# Fitting a minibinder to a loop on a nuclease domain

A protein loop can ask for two kinds of chemistry at once. Its hydrophobic side chains favor an oily cover, while its backbone amides give up water reluctantly unless offered hydrogen bonds in exchange. Such a loop, bordered by helices and a strand, formed this site on the Phage-Barnase-EndoU-ColicinE5/D-RelE like nuclease 3 domain-containing protein from the Microgenomates group. All structures and binding outcomes described here came from computation, not measurement.

Target sequence: MATLYKLYKKHIKGSPVKAIVFDFCVHVCSLTNDVAREGEFTGKKVHMKGRSVKHLYDKRPAEEFEFVMRHVEQVVKFPDRLYVNRGSKTGDFLFYKKIDEGVYLCSVEKTDETDPEDGVSRMNYIVTCFRMRKESYLNNYELLRDWKVDIPSS

Starting minibinder, 74 residues: NREEEEDRAFVRELRASPYPESYFANLYRILKDGDEGVRVSRSVFKRSLRVLSKLGYSEEDLELLRRAYEEALQ

A model of the two together, with the target as the first chain:
Amino acid sequence: MATLYKLYKKHIKGSPVKAIVFDFCVHVCSLTNDVAREGEFTGKKVHMKGRSVKHLYDKRPAEEFEFVMRHVEQVVKFPDRLYVNRGSKTGDFLFYKKIDEGVYLCSVEKTDETDPEDGVSRMNYIVTCFRMRKESYLNNYELLRDWKVDIPSS
Amino acid sequence: NREEEEDRAFVRELRASPYPESYFANLYRILKDGDEGVRVSRSVFKRSLRVLSKLGYSEEDLELLRRAYEEALQ
């Protein structure tokens, strides 16, 4: 069971819409070396802030949100595709993964913030994660890597 | 200064909330539970104390948070 899902259930689930929660920081997972290379991530740690989780909880359909909280680690560690938004901000990456019959997108912000525990690692934050409704969402993003077409032959 | 403006903005956000007590309760619960993998940075915690003080929480209430934070560090 992912640590993020357990914390959501303990501290956010059941809270009223628009209740303000503490903005805790939870380590969700670390990027694989392959993903870190493709996105030029110098730090591999990926976190999510409590208010981001609360925002999604309030905004998204309940079934979608529950699924996302259980699978976000899989989307970030083993994406099918990685995109970047070069048009509006530095460090805005979109992780794309097909799971069952749906496509899930996880937006990750690469920041200049250094992890206070080691003094060197750059912090990355999940900003949002959701089920993609329309492929046109991807129009604002440049594809960096598609792992489904580059799988080495065995 | 920027810190003071950010604190005032957060005070306004909490005052506008339909659930004004939820922030204190949520913070206290997170600190008492001490969940592995959760961080409460010292700077974020100190801001929480400043903001809650401006919202009129008593020193007794703030001391509950301080004790919970110190225990969570152990």
């Amino acid at each position: 069971m992912a640590t993020l899902y357990k914390l959501y259930k303990k501290h956010i689930k059941g809270s009223p819409v628009k209740a303000i929660v503490f903005d805790f920081c939870v380590h969700v997972c670390s990027l694989t070396n392959d993903v870190a290379r493709e996105g030029e991530f110098t730090g591999k740690k990926v976190h999510m802030k409590g208010r981001s989780v609360k925002h999604l909880y309030d905004k998204r359909p309940a079934e979608e949100f529950e699924f996302v909280m259980r699978h976000v680690e899989q989307v970030v560690k083993f994406p099918d595709r990685l995109y970047v938004n070069r048009g509006s901000k530095t460090g805005d990456f979109l992780f794309y993964k097909k799971i069952d019959e749906g496509v899930y997108l996880c937006s990750v912000e690469k920041t200049d913030e250094t992890d206070p525990e080691d003094g060197v690692s750059r912090m990355n934050y999940i900003v949002t994660c959701f089920r993609m409704r329309k492929e046109s969402y991807l129009n604002n993003y440049e594809l960096l890597r598609d792992w489904k077409v580059d799988i080495p032959s065995s | 200064n920027r810190e003071e403006e950010e604190d005032r903005a957060f005070v306004r956000e909490l005052r506008a909330s339909p659930y004004p007590e939820s922030y204190f309760a949520n913070l206290y619960r997170i600190l008492k539970d001490g969940d592995e993998g959760v961080r409460v940075s010292r700077s974020v915690f100190k801001r929480s104390l400043r903001v809650l003080s401006k919202l009129g929480y008593s020193e007794e209430d703030l001391e509950l948070l301080r004790r919970a934070y110190e225990e969570a560090l152990q």

The binder's first helix lay against Ile20 in the target loop, and its second helix ran past target Val21, Phe22 and Phe24. The binder loop that followed reached the target's Leu7, Lys10 and His11 and paired with the strand at Cys25. Each design below was made from, and compared with, the parent sequence, meaning the best design up to that point.

## D35L

Computed binding was essentially unchanged by D35L. In the binder's loop, Asp35 had formed a salt bridge with target Lys10, hydrogen bonded to His11 and rested against Leu7. Leucine kept no lasting contact, although binder Pro18 picked up target Lys18 elsewhere. The aspartate's interactions apparently added little on balance, and the parent sequence stayed.

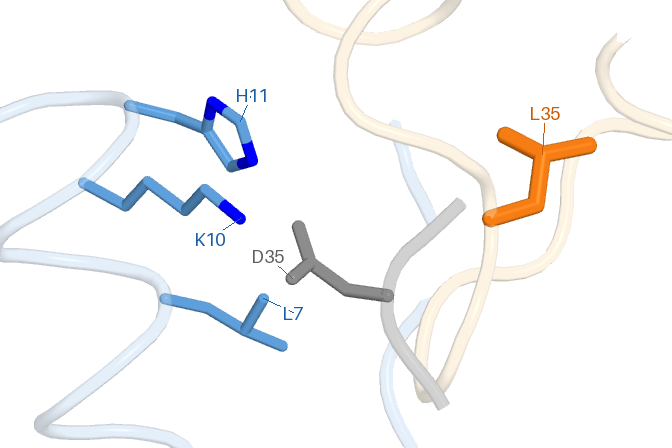
D35L beside target Leu7, Lys10 and His11, with the old side chain in gray, the new one in orange and target residues in blue. The close-ups each come from a single predicted structure, whose polar contacts are dashed; the text follows the consensus of the predictions, so the two can differ.

## I30T

I30T was predicted to diminish binding sharply. From the second helix, Ile30 had spanned target His11, Phe22 and Phe24, whereas threonine reached only Phe22. Threonine is branched like isoleucine but shorter and more polar, so it probably left this cluster of rings poorly covered. Isoleucine was kept.

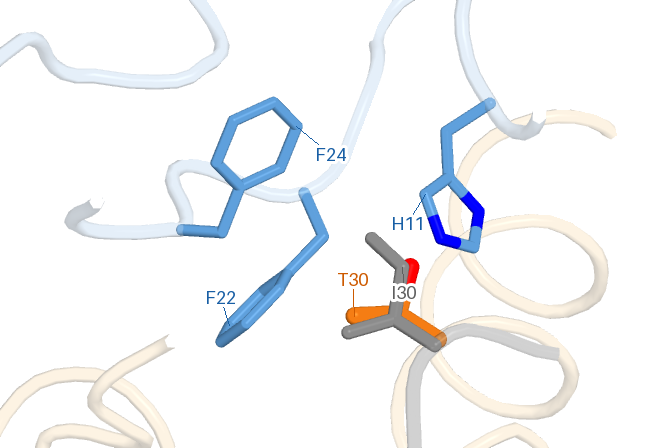
I30T with target His11, Phe22 and Phe24.

## S22G+N26Q

With S22G+N26Q, both in the second helix, computed binding went up. Glycine gave up the hydrogen bond from binder Ser22 to the backbone of target Ile20, but binder Ser17 now bonded to that backbone. Gln26, like the asparagine before it, hydrogen bonded to the backbone of target His11 and Phe22 and lay against Val21.

Nearby, binder Pro18 gained contact with target Pro16 and Lys18, while binder Tyr19, Asp33 and Asp35 lost some packing. Glutamine's extra reach may have let the helix settle differently, but neither mutation was tested alone. The pair became part of the parent sequence.

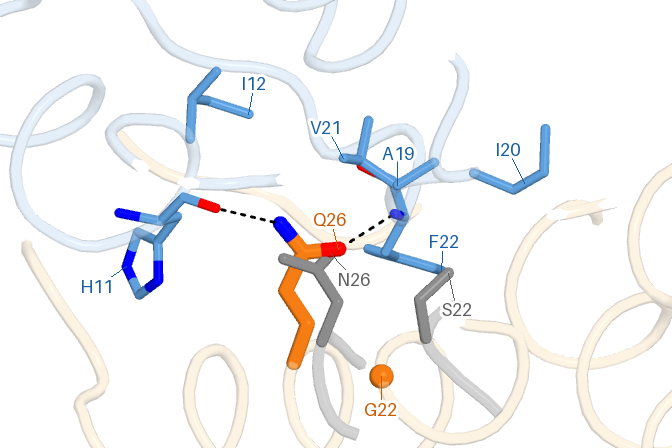
S22G+N26Q near target His11, Ala19, Ile20, Val21 and Phe22.

## Q26F

Computed binding fell steeply with Q26F, and the binder could no longer be placed reliably on the target. Phenylalanine has no amide to reproduce the hydrogen bonds from Gln26 to the backbone of target His11 and Phe22. Its ring would probably crowd those polar groups without satisfying them. Glutamine stayed.

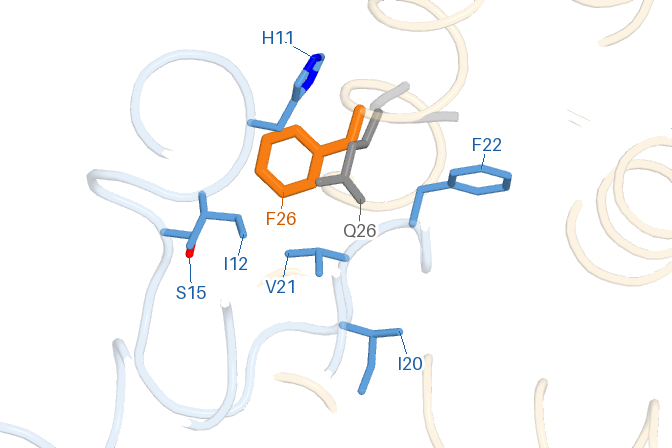
Q26F among target His11, Ile12, Ile20, Val21 and Phe22.

## L27M

L27M was predicted to boost binding. Both leucine and methionine at this second-helix position leaned on target Phe22. Elsewhere, binder Val38 shifted from target Val26 toward Phe24, and binder Arg39 lost its salt bridge to target Glu117. The contacts gave no clear reason for the gain, though a flexible, unbranched methionine may fit more closely around an aromatic ring. Met27 was carried forward.

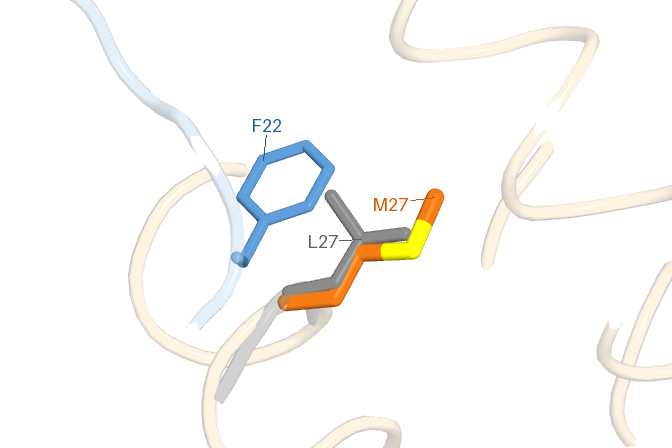
L27M next to target Phe22.

## Q26W+D33Y

The second-helix pair Q26W+D33Y sent computed binding far down and left no dependable model of the complex. Tryptophan removed the amide that had bonded to the target's backbone, and tyrosine removed the charge that had paired binder Asp33 with target Lys10. Given the Q26F result, the ring at position 26 could have been enough, so the effect of D33Y remained unknown. Neither was adopted.

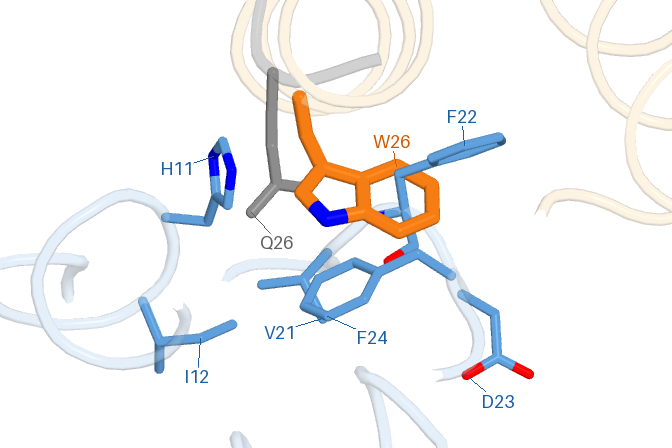
Q26W, with the variant laid onto the earlier design's pose, near target His11, Val21, Phe22 and Phe24.

## K32R

For K32R, predicted binding held about level. Neither lysine nor arginine at this second-helix position made lasting contact with the target, and the swap preserved the positive charge. The hydrogen bond from binder Ser17 to target Ile20 disappeared at no evident cost. The parent sequence kept its lysine.

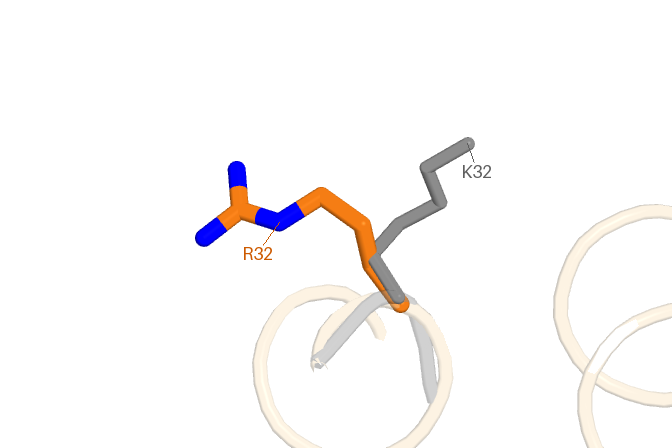
K32R, with no target residue close enough to be drawn.

## V38Q+V40A

V38Q+V40A was predicted to diminish binding severely, and the binder's position became uncertain. In the binder's loop, Val38 had covered target Leu7 and Phe24, and Val40 had touched Phe22. Making one polar and the other smaller plausibly stripped away hydrophobic cover, although their separate costs could not be told apart. Both valines remained.

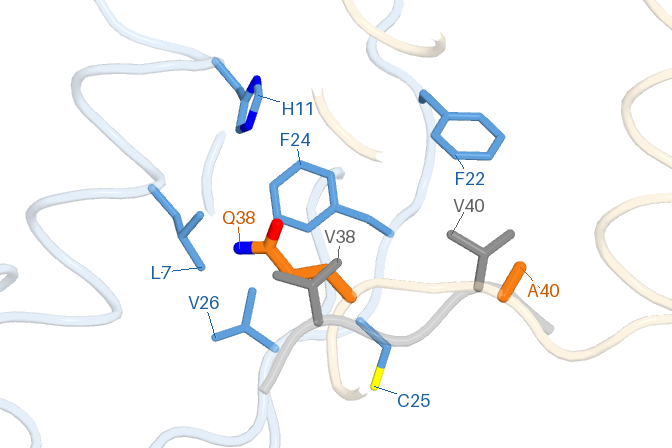
V38Q+V40A, with the variant laid onto the earlier design's pose, near target Leu7, Phe22, Phe24 and Val26.

## E13N

After E13N, computed binding dropped a long way, with no trustworthy placement of the binder. Glu13, in the first helix, had lain against target Ile20 and formed a salt bridge with Arg51. Asparagine is shorter, uncharged and less comfortable in a helix, so lost packing, lost charge or a less stable helix could each have contributed. Glutamate was retained.

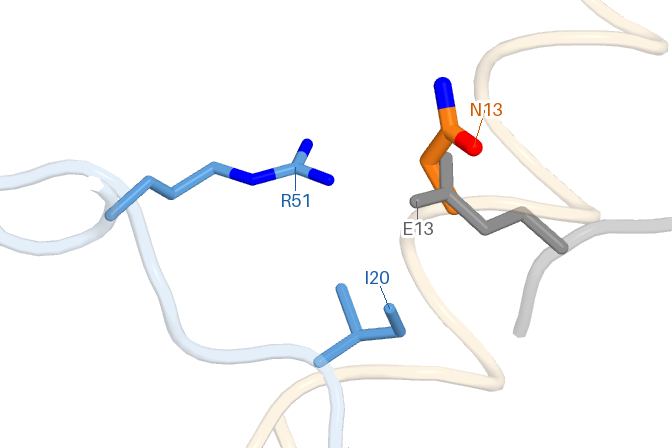
E13N, with the variant laid onto the earlier design's pose, beside target Ile20 and Arg51.

## V44S

V44S made no appreciable difference to computed binding. Val44, in the third helix, had rested on target Phe22 and Asp23. Serine only grazed them, but binder Ser48 came into contact with Phe22, perhaps compensating. The salt bridge from binder Glu13 to target Arg51 also vanished, as did the Ser17 hydrogen bond, suggesting that E13N had cost more than an ion pair. The parent sequence was unchanged.

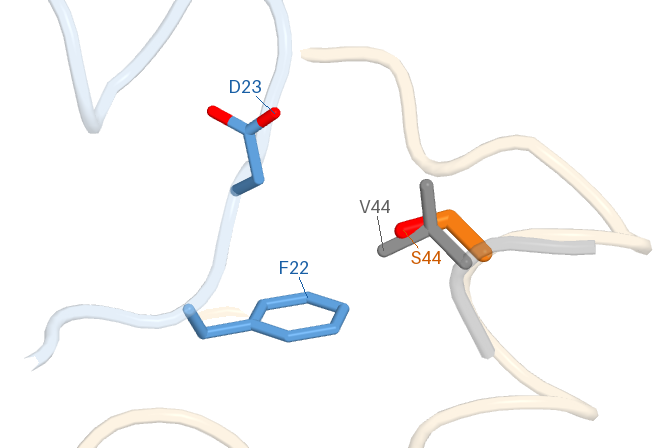
V44S beside target Phe22 and Asp23.

## M27F

M27F was predicted to diminish binding greatly. The new ring still touched target Phe22, and binder Gln26 gained packing there too, while binder Val38 slid from target Phe24 back to Val26. A rigid ring may have distorted a fit that suited leucine and methionine, though the contacts alone did not account for so large a loss. Methionine stayed.

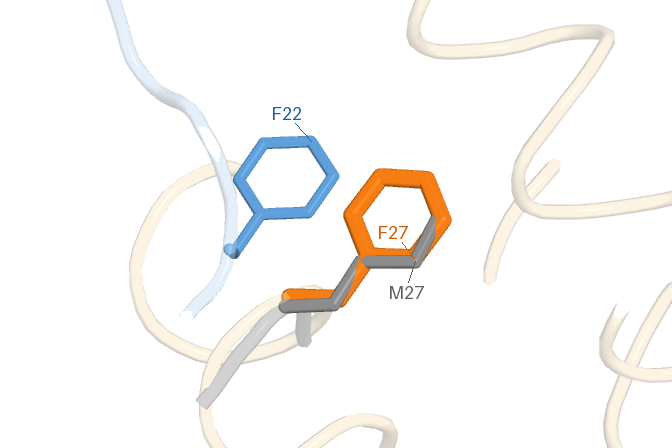
M27F against target Phe22.

## L14M+R39Y

Computed binding went down with L14M+R39Y. In the first helix, methionine met target Ile20 just as leucine had. In the loop, Tyr39 preserved the main-chain hydrogen bond to target Cys25 and added packing against Cys25, Pro116 and Met123. Losing arginine's charge near the target's acidic residues might have mattered, but the contacts did not explain the decline or tie it to either mutation. The pair was set aside.

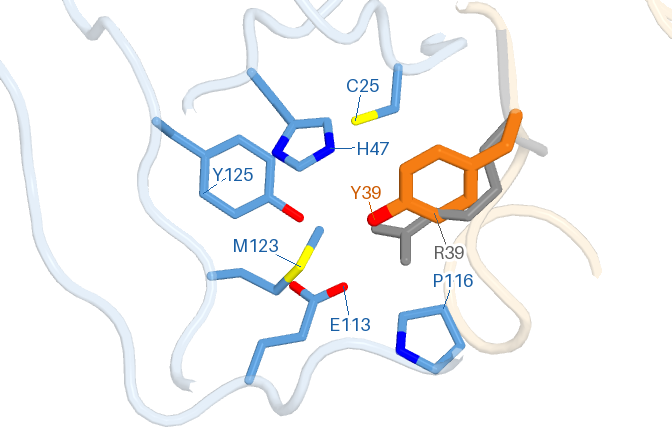
R39Y near target Cys25, His47, Pro116 and Met123.

## Q26F with Met27 present

Q26F, now in a parent sequence carrying Met27, again brought computed binding far down. No reliable complex emerged. The neighboring methionine evidently could not make up for replacing the glutamine that bonded to the backbone of target His11 and Phe22, and Gln26 remained.

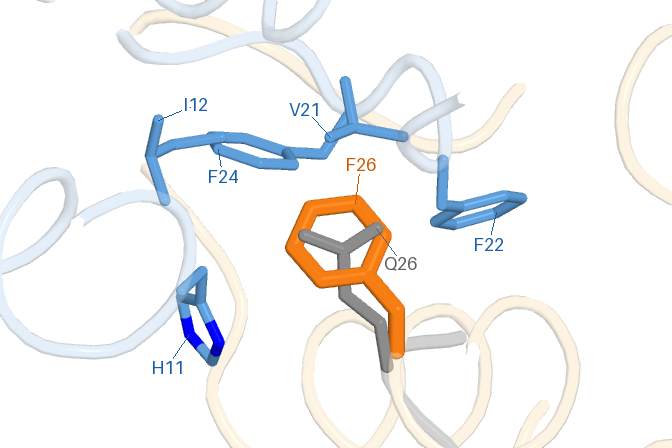
Q26F, with the variant laid onto the earlier design's pose, near target His11, Val21, Phe22 and Phe24.

## Q26V+V40A

A large drop in predicted binding followed Q26V+V40A, leaving the binder's placement unresolved. Valine at position 26 is compact but cannot hydrogen bond through its side chain, which fitted the idea that the target's backbone needed a polar partner there. However, alanine also shortened the side chain that had met target Phe22 from position 40, so the cause was ambiguous. Neither mutation was kept.

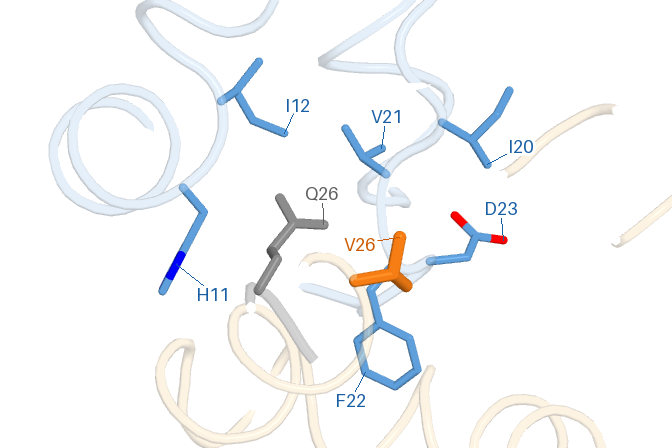
Q26V, with the variant laid onto the earlier design's pose, near target His11, Ile20, Val21 and Phe22.

## M27Y

Computed binding plunged with M27Y, and the modelled complex was too uncertain to read. Tyrosine brought a rigid ring and a hydroxyl to the spot where methionine had met target Phe22. Together with M27F, this suggested a space better suited to aliphatic side chains than aromatic ones. Met27 was retained.

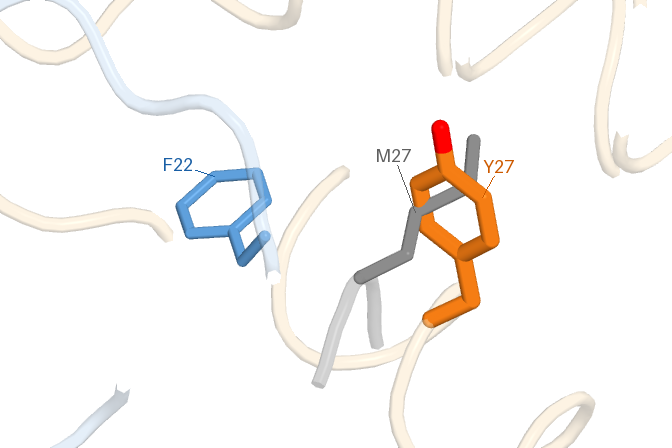
M27Y beside target Phe22.

## Y19E

With Y19E, computed binding went up. In the loop between the binder's first and second helices, glutamate touched target Pro16 as tyrosine had, and the hydrogen bond from binder Ser17 to target Ile20 was lost. No new contact explained the gain. A negative charge may have suited the neighborhood of target Lys18, although no salt bridge appeared. Glu19 joined the parent sequence.

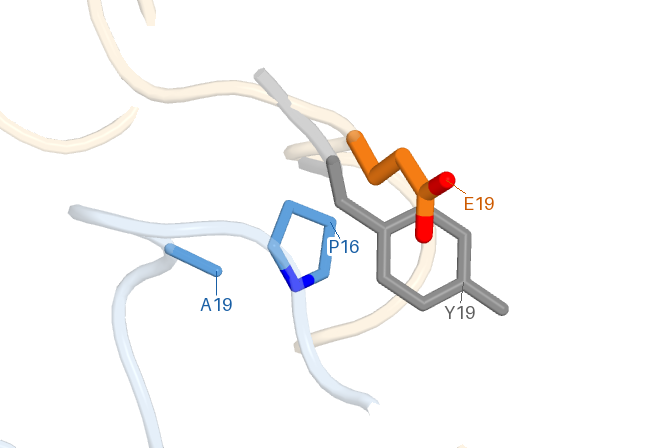
Y19E with target Pro16 and Ala19.

## P18E+M27Q

P18E+M27Q was predicted to diminish binding heavily and gave no convincing bound arrangement. Binder Pro18 had nestled against target Pro16, Lys18 and Ala19, and may have stiffened its own loop. Glutamine resembles methionine in length but would put a polar amide against target Phe22. Either change could have been responsible, and both were dropped.

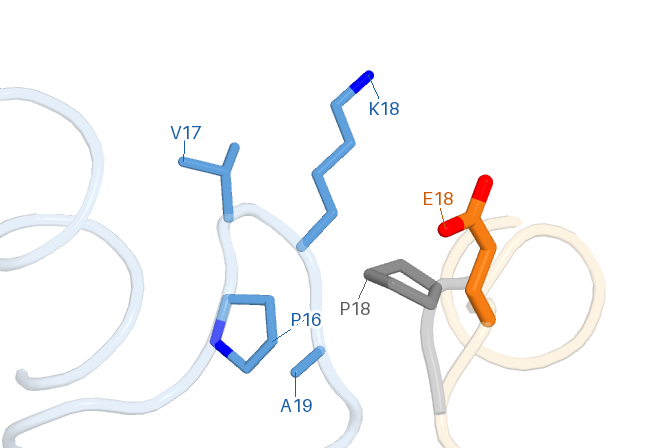
P18E near target Pro16, Val17, Lys18 and Ala19.

## Y23K

Y23K took computed binding down drastically, with no well-defined complex remaining. From the second helix, Tyr23 had stretched across target Ile20, Val21 and Phe22. Lysine lacks that broad, flat surface and would bring a positive charge to a hydrophobic patch near target Arg51, probably a poor trade on both grounds. Tyrosine stayed.

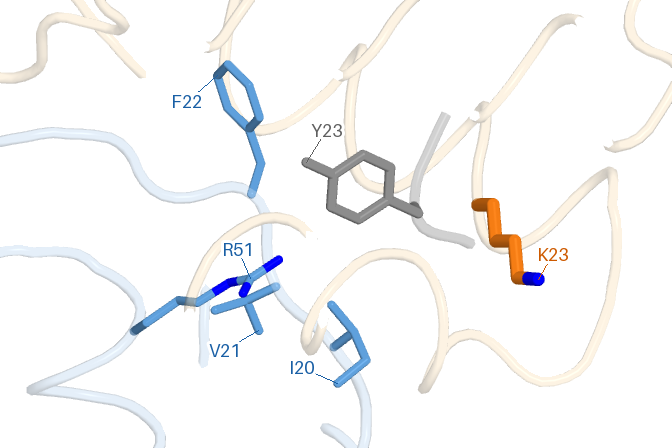
Y23K, with the variant laid onto the earlier design's pose, near target Ile20, Val21, Phe22 and Arg51.

## The final design

The best design carried Y19E+S22G+N26Q+L27M. It was predicted to bind far better than the starting minibinder, and its interface was modelled with confidence.

Final sequence: NREEEEDRAFVRELRASPEPEGYFAQMYRILKDGDEGVRVSRSVFKRSLRVLSKLGYSEEDLELLRRAYEEALQ

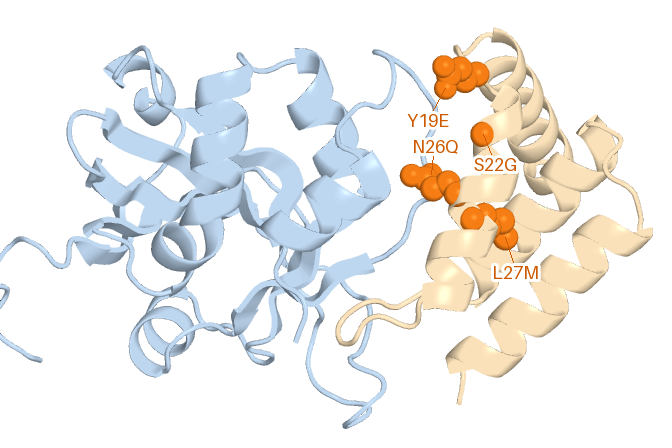
The whole final complex, with the target in pale blue, the binder in pale orange and the side chains that differ from the start as orange spheres.

## What this target wants from a binder

The predictions favored close hydrophobic cover over the target's Ile20 to Phe24 stretch. On the binder, that meant a broad ring at Tyr23, a full-sized aliphatic side chain at Ile30 and a flexible one at position 27, where methionine outdid leucine. Val38 and Val40 extended the cover, though they were never tested singly.

Within that cover, the predictions favored a side-chain amide at binder position 26 to bond with the backbone of target His11 and Phe22, the best version being glutamine accompanied by Gly22. Glutamate was preferred to asparagine at position 13 and to tyrosine at position 19, even though neither glutamate formed a salt bridge in the final model. Binder Gly37 and Arg39 paired with the target's strand through their main chains, while positions 32, 35 and 44 each tolerated the one substitution tried.

The changes to avoid, by these predictions, were nonpolar replacements for the amide at binder position 26, aromatic rings at 27, lysine at 23 and a smaller, polar residue at 30. Extra contacts did not reliably raise computed binding, which seemed to depend more on matching each side chain's shape and polarity to the target's central loop.